Designing a nanobody against a bacterial DUF302 domain-containing protein

The target is a bacterial DUF302 domain-containing protein: MQEAEEAITAALKDVGFGILTRIDVAETLKKKIDLDRAPYVILGACNPKIAGHAIGMEADLGLLLPCNVVVRINDAGATEVAVVNAMQMLSVVGRNDMLEMAMQVNGLMKQALAAVAK

The starting nanobody, numbered sequentially along its chain: QLQLQESGPGLVKPSETLSLTCTVSGGSVSSRNNYWGWIRQPPGKGLEWIGHIDDDGSTYYNPSLENRVTISVDTSKNQFSLKLSSVTAADTAVYYCARGKTTGFAISINLGGYRGQGTLVTVSS

Co-folded model of the target and the binder:
Amino acid sequence: MQEAEEAITAALKDVGFGILTRIDVAETLKKKIDLDRAPYVILGACNPKIAGHAIGMEADLGLLLPCNVVVRINDAGATEVAVVNAMQMLSVVGRNDMLEMAMQVNGLMKQALAAVAK
Amino acid sequence: QLQLQESGPGLVKPSETLSLTCTVSGGSVSSRNNYWGWIRQPPGKGLEWIGHIDDDGSTYYNPSLENRVTISVDTSKNQFSLKLSSVTAADTAVYYCARGKTTGFAISINLGGYRGQGTLVTVSS
């Protein structure tokens, strides 16, 4: 868990995404409702140049931002790292002129994921 | 389960085309929600992403390489391939093929089963 979180944070920085938010879901659920679960962390990643341009195109886009990344332990005990599919996320906006940006974000995210895999 | 095996020549001459094949076993290269990729690690350097091909045939290449890269799928052989043209000594690296998932809302990897074992390709006269 911790090694994977550190690796994805570094890989995202290398492709221009800084981590703005962090939520430890497992810790929060234990504290709030005494629920035990496998580790689950949400990281909010942002590329300021991409985000600034995107918000300029669609002012309320912050409802879908930042780009969330999940680091979790699955039922088999393996670590999974997932990022939002920007093509699907931005399709909710209903604008065809955002497709190239979504493809760019997905490409950068796949690049970051490749750097974490070992 | 699903396994990836790189194959191809270990030595390529400068200006020629590097050609590698990845054989997929324990699953199908045409399975939905998978993307197939190539990464490399030059000696003494970190991993470098080369590109991916999605299950719909769409390709995405590293901009620094995109003029020289072709990734393709051969469903009849359950393989996908890398061609990198006009190679130089800078293209010497361990090359890995890789598999990730793209679902409706997520792009994900499992950190124990993302890539193959790797194959060294040396570019030398």

All structures and binding effects described here are computed predictions, and none comes from an experiment.

1. Problem: The binder's Tyr114, in the CDR3 loop, rests against Ala114 and Ala117 of the target. What happens with methionine in place of Tyr114? Solution: The predicted effect is strongly negative, so the starting design remains the incumbent, the best design so far. The mutant cannot be placed reliably on the target, which leaves its contacts unknown. A flexible side chain may be a poor substitute for a flat ring lying over two alanines.

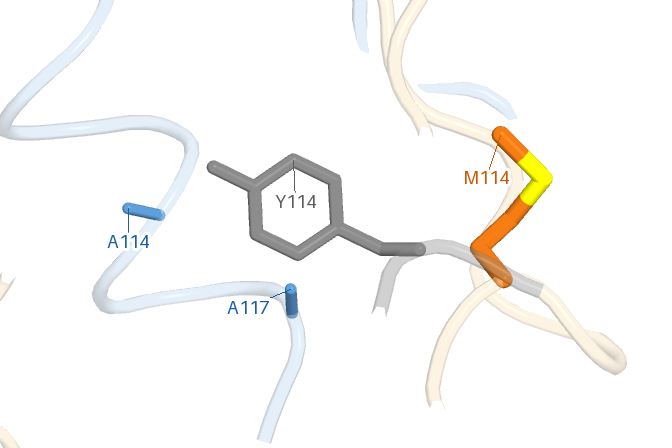
Methionine (orange) in place of the binder's Tyr114 (gray), with target residues Ala114 and Ala117 in blue. Only one of the repeated predictions is pictured each time, with dashes for its possible hydrogen bonds; the text goes by what most predictions agree on, which may be fewer bonds.

2. Problem: Thr102 in CDR3 only grazes the target's Asn85 and Lys110. How does isoleucine in place of Thr102 fare? Solution: This mutant is superior by the score and becomes the incumbent. Isoleucine touches the same two residues just as lightly, so the contacts do not explain the gain. It keeps threonine's branched shape without the hydroxyl, and a less polar side chain may suit this part of the loop.

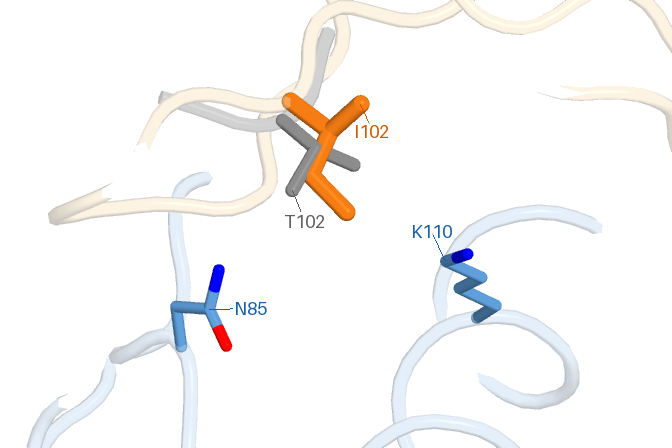
Isoleucine in place of the binder's Thr102, beside target Asn85 and Lys110.

3. Problem: Ser108 in CDR3 lies against Ala82, on a strand of the target. What does valine in place of Ser108 do? Solution: The result is far inferior by the score, and serine stays. No dependable model of the complex emerges. Both neighbours of Ser108 form backbone hydrogen bonds with the target strand, so extra bulk or the loss of the hydroxyl could disturb that pairing.

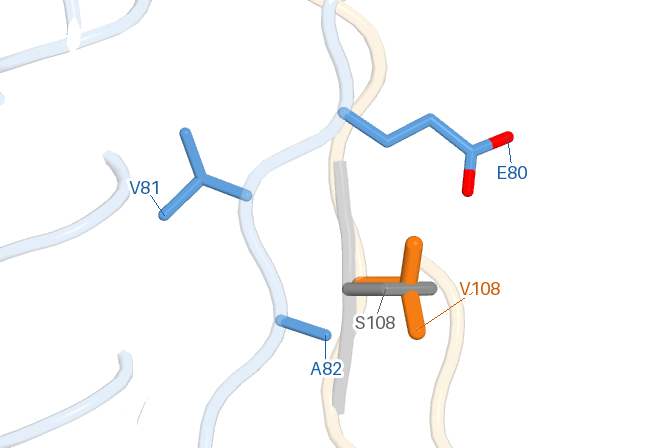
Valine in place of the binder's Ser108, with target Glu80, Val81 and Ala82.

4. Problem: Phe105 in CDR3 forms a backbone-to-backbone hydrogen bond with the target's Asn85. What follows from leucine in place of Phe105? Solution: The predicted effect is positive, and Leu105 joins Ile102 in the incumbent. The hydrogen bond persists and no new contact accounts for the improvement. The aromatic ring appears unnecessary, and a smaller nonpolar side chain may sit more easily in the loop.

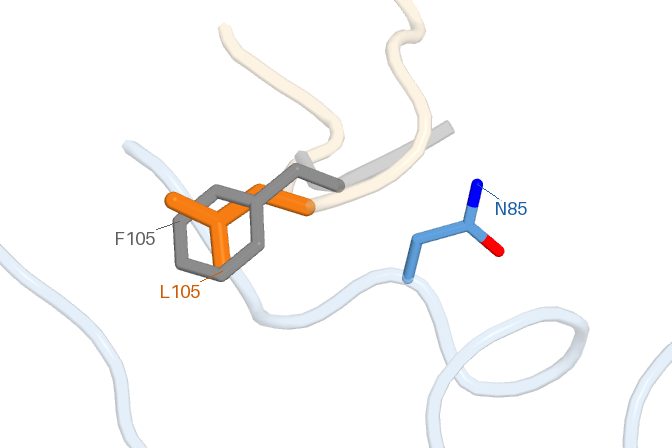
Leucine in place of the binder's Phe105, next to target Asn85.

5. Problem: Gly104 in CDR3 makes only faint contact with the target's Asn85 and Gln88. How does the design respond to proline in place of Gly104? Solution: The predicted effect is about neutral, and the incumbent keeps glycine. Proline settles against target Gln88 without a clear benefit. Since proline restricts the backbone, the loop probably does not depend on glycine's flexibility here.

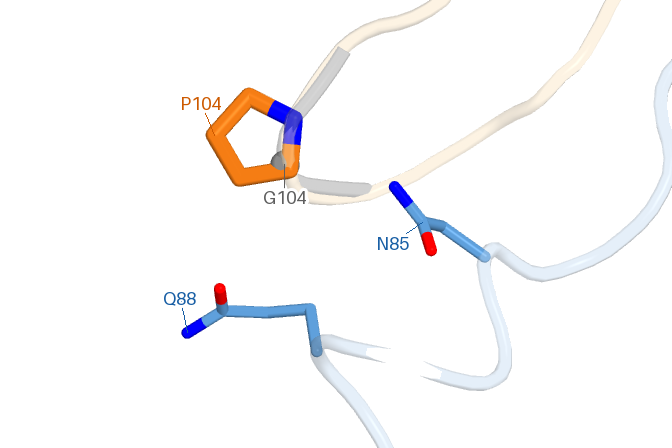
Proline in place of the binder's Gly104, with target Asn85 and Gln88.

6. Problem: Asn34 in CDR1 has no lasting contact with the target. What comes of aspartate in place of Asn34? Solution: By the score this mutant is inferior, and it is set aside. Aspartate makes no lasting contact either, so the interface offers no direct explanation. The added negative charge might unsettle the binder's own loops.

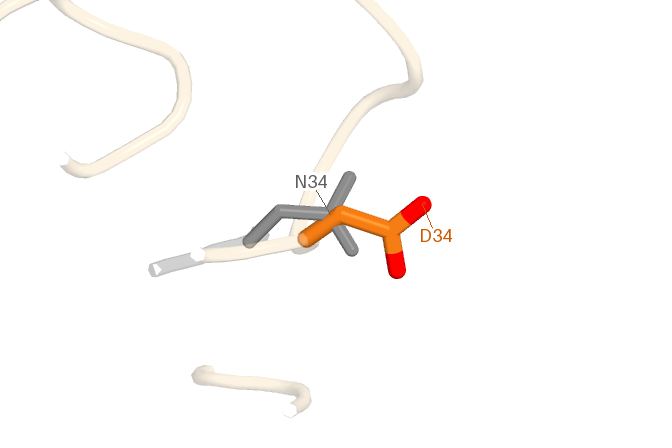
Aspartate in place of the binder's Asn34, with no target residue near enough to draw.

7. Problem: Ile109 in CDR3 pairs its backbone with the target's Val81 and presses against target Leu113 and Ala117. What is the effect of tyrosine in place of Ile109? Solution: The predicted effect is sharply negative, and isoleucine is retained. The mutant's position on the target is too uncertain to read contacts from. The space between the target's strand and helix is probably ill suited to a large ring with a polar tip.

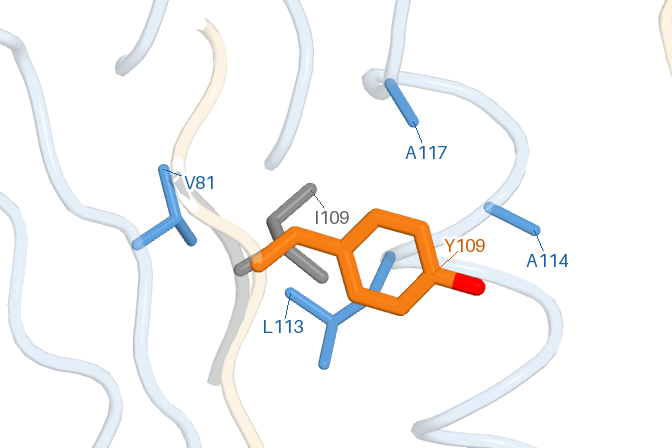
Tyrosine in place of the binder's Ile109, among target Val81, Leu113, Ala114 and Ala117.

8. Problem: The ring of Tyr114 in CDR3 covers the target's Ala114 and Ala117. How does valine in place of Tyr114 compare? Solution: It is far inferior by the score, leaving the incumbent unchanged. Valine makes no stable contact with the target. The binder's Arg115 also loses a hydrogen bond to the backbone of target Lys118, although its Ile109 gains contact with target Val116. Valine seems too short to span the surface that tyrosine covers.

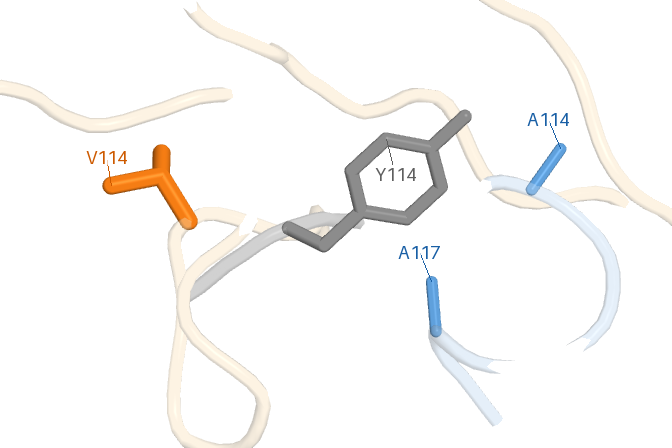
Valine in place of the binder's Tyr114, with target Ala114 and Ala117.

9. Problem: Gly104 in CDR3 brushes the target's Asn85 and Gln88. What does histidine in place of Gly104 bring? Solution: Mutant and incumbent are roughly level by the score, so glycine stays. Histidine leans on target Gln88, while the binder loses the contact of Ile107 with target Asn85 and the bond from Arg115 to the backbone of target Lys118. As with proline, reaching Gln88 appears to bring little net gain.

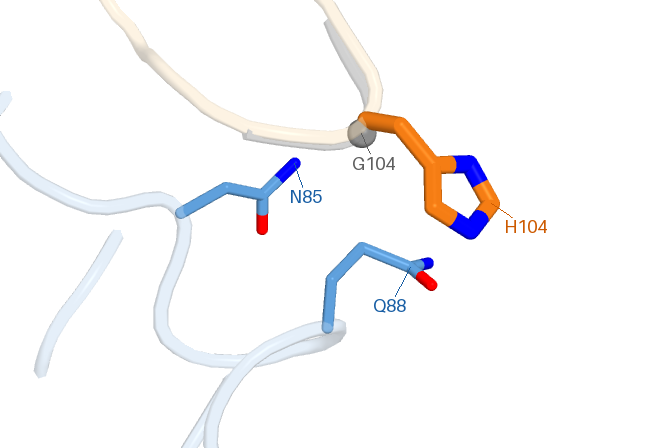
Histidine in place of the binder's Gly104, beside target Asn85 and Gln88.

10. Problem: Tyr35 in CDR1 lies against Lys110 on the target's helix. What happens with leucine in place of Tyr35? Solution: A strongly negative predicted effect keeps tyrosine in the incumbent. Leucine does not stay in touch with the target. The binder's Tyr114 also comes away from target Ala114 and Ala117, while its Asn110 picks up target Glu80. An aromatic ring can support the long hydrocarbon stem of a lysine, and losing that support may shift the binder along the helix.

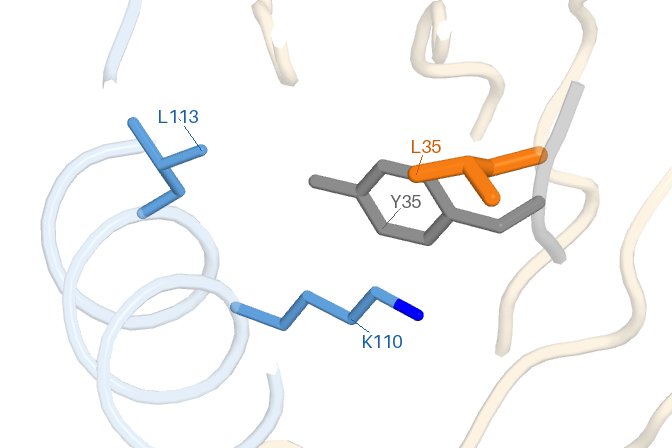
Leucine in place of the binder's Tyr35, with target Lys110 and Leu113.

11. Problem: Ala106 in CDR3 lightly touches the target's Ala82, Val83 and Asn85. How does arginine in place of Ala106 turn out? Solution: The mutant is inferior by the score and is not carried forward. Arginine makes fuller contact with target Ala82, but the binder's neighbouring Ile107 loses target Asn85. A larger side chain may interfere with the close approach of CDR3 to the target strand.

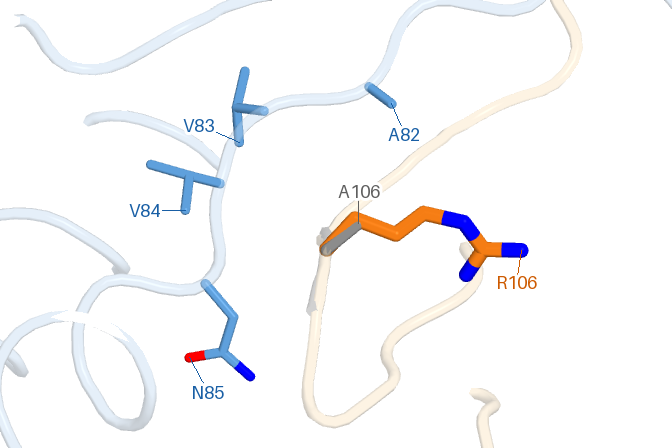
Arginine in place of the binder's Ala106, along target Ala82, Val83, Val84 and Asn85.

12. Problem: Ile102 in CDR3 skims the target's Asn85 and Lys110. What results from aspartate in place of Ile102? Solution: The predicted effect is large and negative, so isoleucine remains. Aspartate does form a hydrogen bond to target Asn85, but this may not repay the cost of partly removing a charged group from water. Isoleucine ahead of threonine, with aspartate last, is an order consistent with a preference for nonpolar side chains.

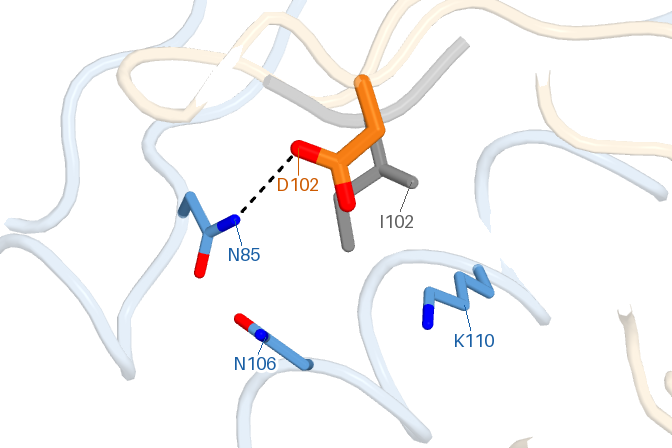
Aspartate in place of the binder's Ile102, with target Asn85, Asn106 and Lys110.

13. Problem: Ile109 in CDR3 contacts the target's Leu113 and Ala117 and bonds through its backbone to target Val81. What about its isomer, leucine, in place of Ile109? Solution: Leucine proves inferior by the score, and the incumbent stands. It keeps the backbone bond and Leu113 but loses Ala117. The binder's Ile107, Leu111 and Tyr114 lose target Asn85, Ala4 and Ala114, respectively. In exchange, its Leu47 reaches target Ala117 and its Tyr114 bonds to the backbone of target Val116. Together with the tyrosine mutant, this suggests that the site is sensitive to shape as well as size.

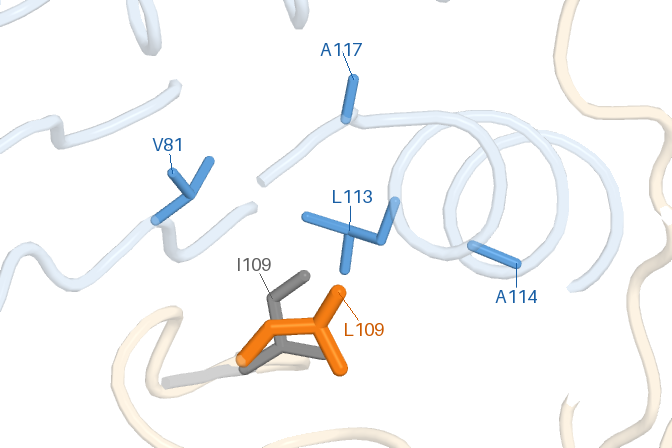
Leucine in place of the binder's Ile109, among target Val81, Leu113, Ala114 and Ala117.

14. Problem: Tyr114 in CDR3 sits on the target's Ala114 and Ala117. Where does tryptophan in place of Tyr114 leave the design? Solution: The predicted effect is close to neutral, and tyrosine is kept. Tryptophan holds on to target Ala114, while the binder's Leu47 takes up target Ala117 and its Asn110 meets target Glu80. The binder's Leu111 loses target Ala4 and Val81, and its Arg115 loses the bond to target Lys118. Given the methionine and valine results, an aromatic ring is probably what matters here.

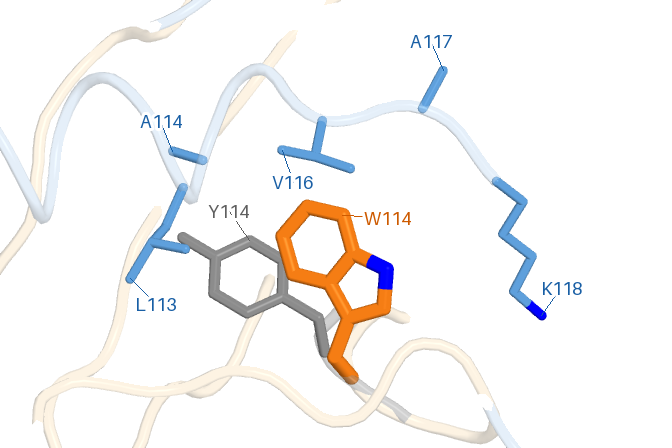
Tryptophan in place of the binder's Tyr114, with target Leu113, Ala114, Val116, Ala117 and Lys118.

15. Problem: Leu111 in CDR3 nestles among the target's Ala4, Thr79, Val81 and Val116, and its backbone bonds to that of Thr79. What does histidine in place of Leu111 do? Solution: Its predicted effect is negative, and leucine stays. Histidine keeps the backbone bond and most contacts, trading target Val81 for Glu3. The binder's Ile39, Leu47 and Ile109 gain packing against target Ala114, Ala115 and Val81, respectively, but its Tyr114 leaves target Ala114 and Ala117 and its Arg115 no longer bonds to target Lys118. A polar ring likely suits this mostly nonpolar patch less well.

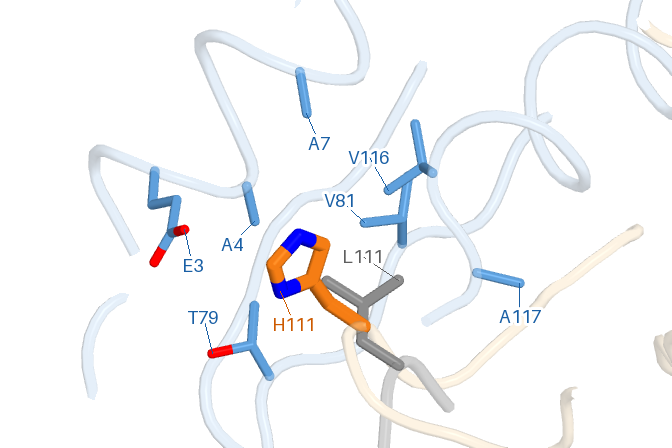
Histidine in place of the binder's Leu111, with target residues including Glu3, Ala4, Thr79, Val81 and Val116.

16. Problem: Ala106 in CDR3 is just within reach of the target's Ala82, Val83 and Asn85. How does threonine in place of Ala106 perform? Solution: The replacement is inferior by the score, so alanine is retained. The same light contacts remain and do not explain the loss. Since arginine also does worse, this position may favor a small side chain.

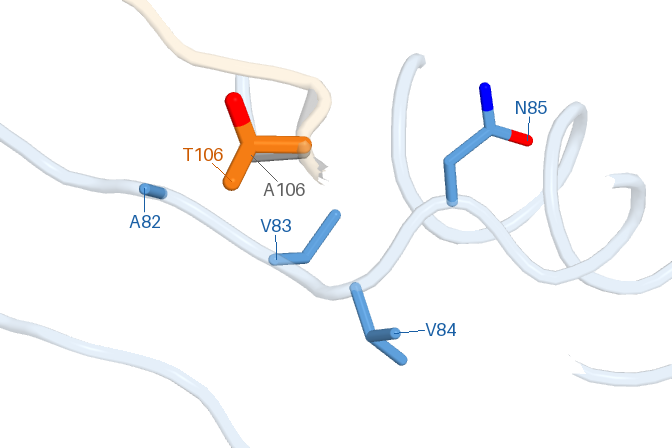
Threonine in place of the binder's Ala106, along target Ala82, Val83, Val84 and Asn85.

17. Problem: Gly113 in CDR3 makes no sustained contact with the target. What follows from aspartate in place of Gly113? Solution: The predicted effect is positive, and this mutant becomes the incumbent. Aspartate has no sustained target contact of its own. Elsewhere, the binder's Ile39, Leu47 and Ile102 now lie against target Ala114, Ala115 and Asn85, respectively, while its Ile107 loses target Asn85 and its Leu111 loses target Ala4 and Val116. The benefit is presumably indirect, perhaps through a change in the loop's shape or flexibility.

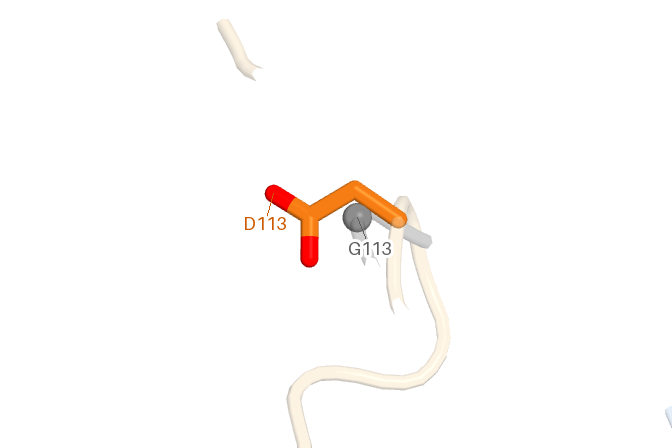
Aspartate in place of the binder's Gly113, with no target residue near enough to draw.

The best design overall carries isoleucine in place of Thr102, leucine in place of Phe105 and aspartate in place of Gly113. It is far superior to the starting design by the score, and its interface is predicted with confidence.

Its sequence: QLQLQESGPGLVKPSETLSLTCTVSGGSVSSRNNYWGWIRQPPGKGLEWIGHIDDDGSTYYNPSLENRVTISVDTSKNQFSLKLSSVTAADTAVYYCARGKITGLAISINLGDYRGQGTLVTVSS

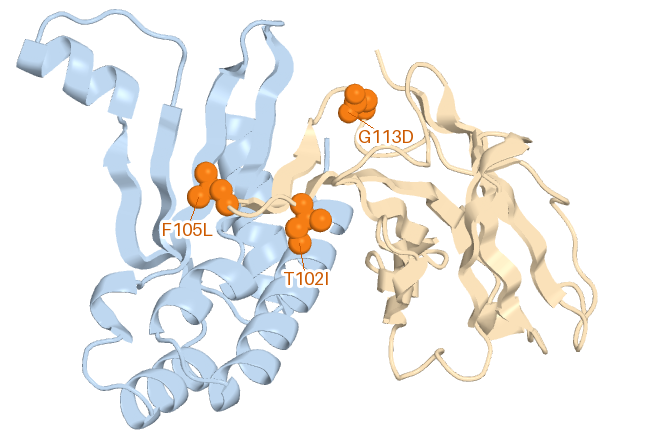
The whole final complex, with the target in pale blue, the binder in pale orange and the side chains that differ from the start as orange spheres.

Against this target, the predictions favor a CDR3 that runs alongside the target's strand. The backbones of binder Leu105, Ile107, Ile109 and Leu111 bond to those of target Asn85, Val83, Val81 and Thr79, respectively. The two isoleucines also reach across to the target's helix at Leu113. Among the residues tried, binder position 109 does best with isoleucine and 111 with leucine, while the intervening positions favor the small Ala106 and Ser108.

Along the helix and just beyond it, the predictions favor aromatic rings on the binder: Tyr35 against target Lys110, and tyrosine or tryptophan at position 114. In the final model, the binder's His52 and Asp54 add a hydrogen bond and a salt bridge to that lysine. Its framework residues Ile39, Leu47, Trp49 and Arg115 extend the interface, though no mutant tests these six positions or Ile107.

The predicted gains come from the margins of this core, with nonpolar side chains that lack a ring at binder positions 102 and 105, and aspartate at 113. Position 104 tolerates proline or histidine without benefit. The predictions disfavor removing the rings at 35 and 114, enlarging 106 or 108, reshaping 109, and placing histidine at 111 or aspartate at 34 or 102, even where the replacement makes a new contact.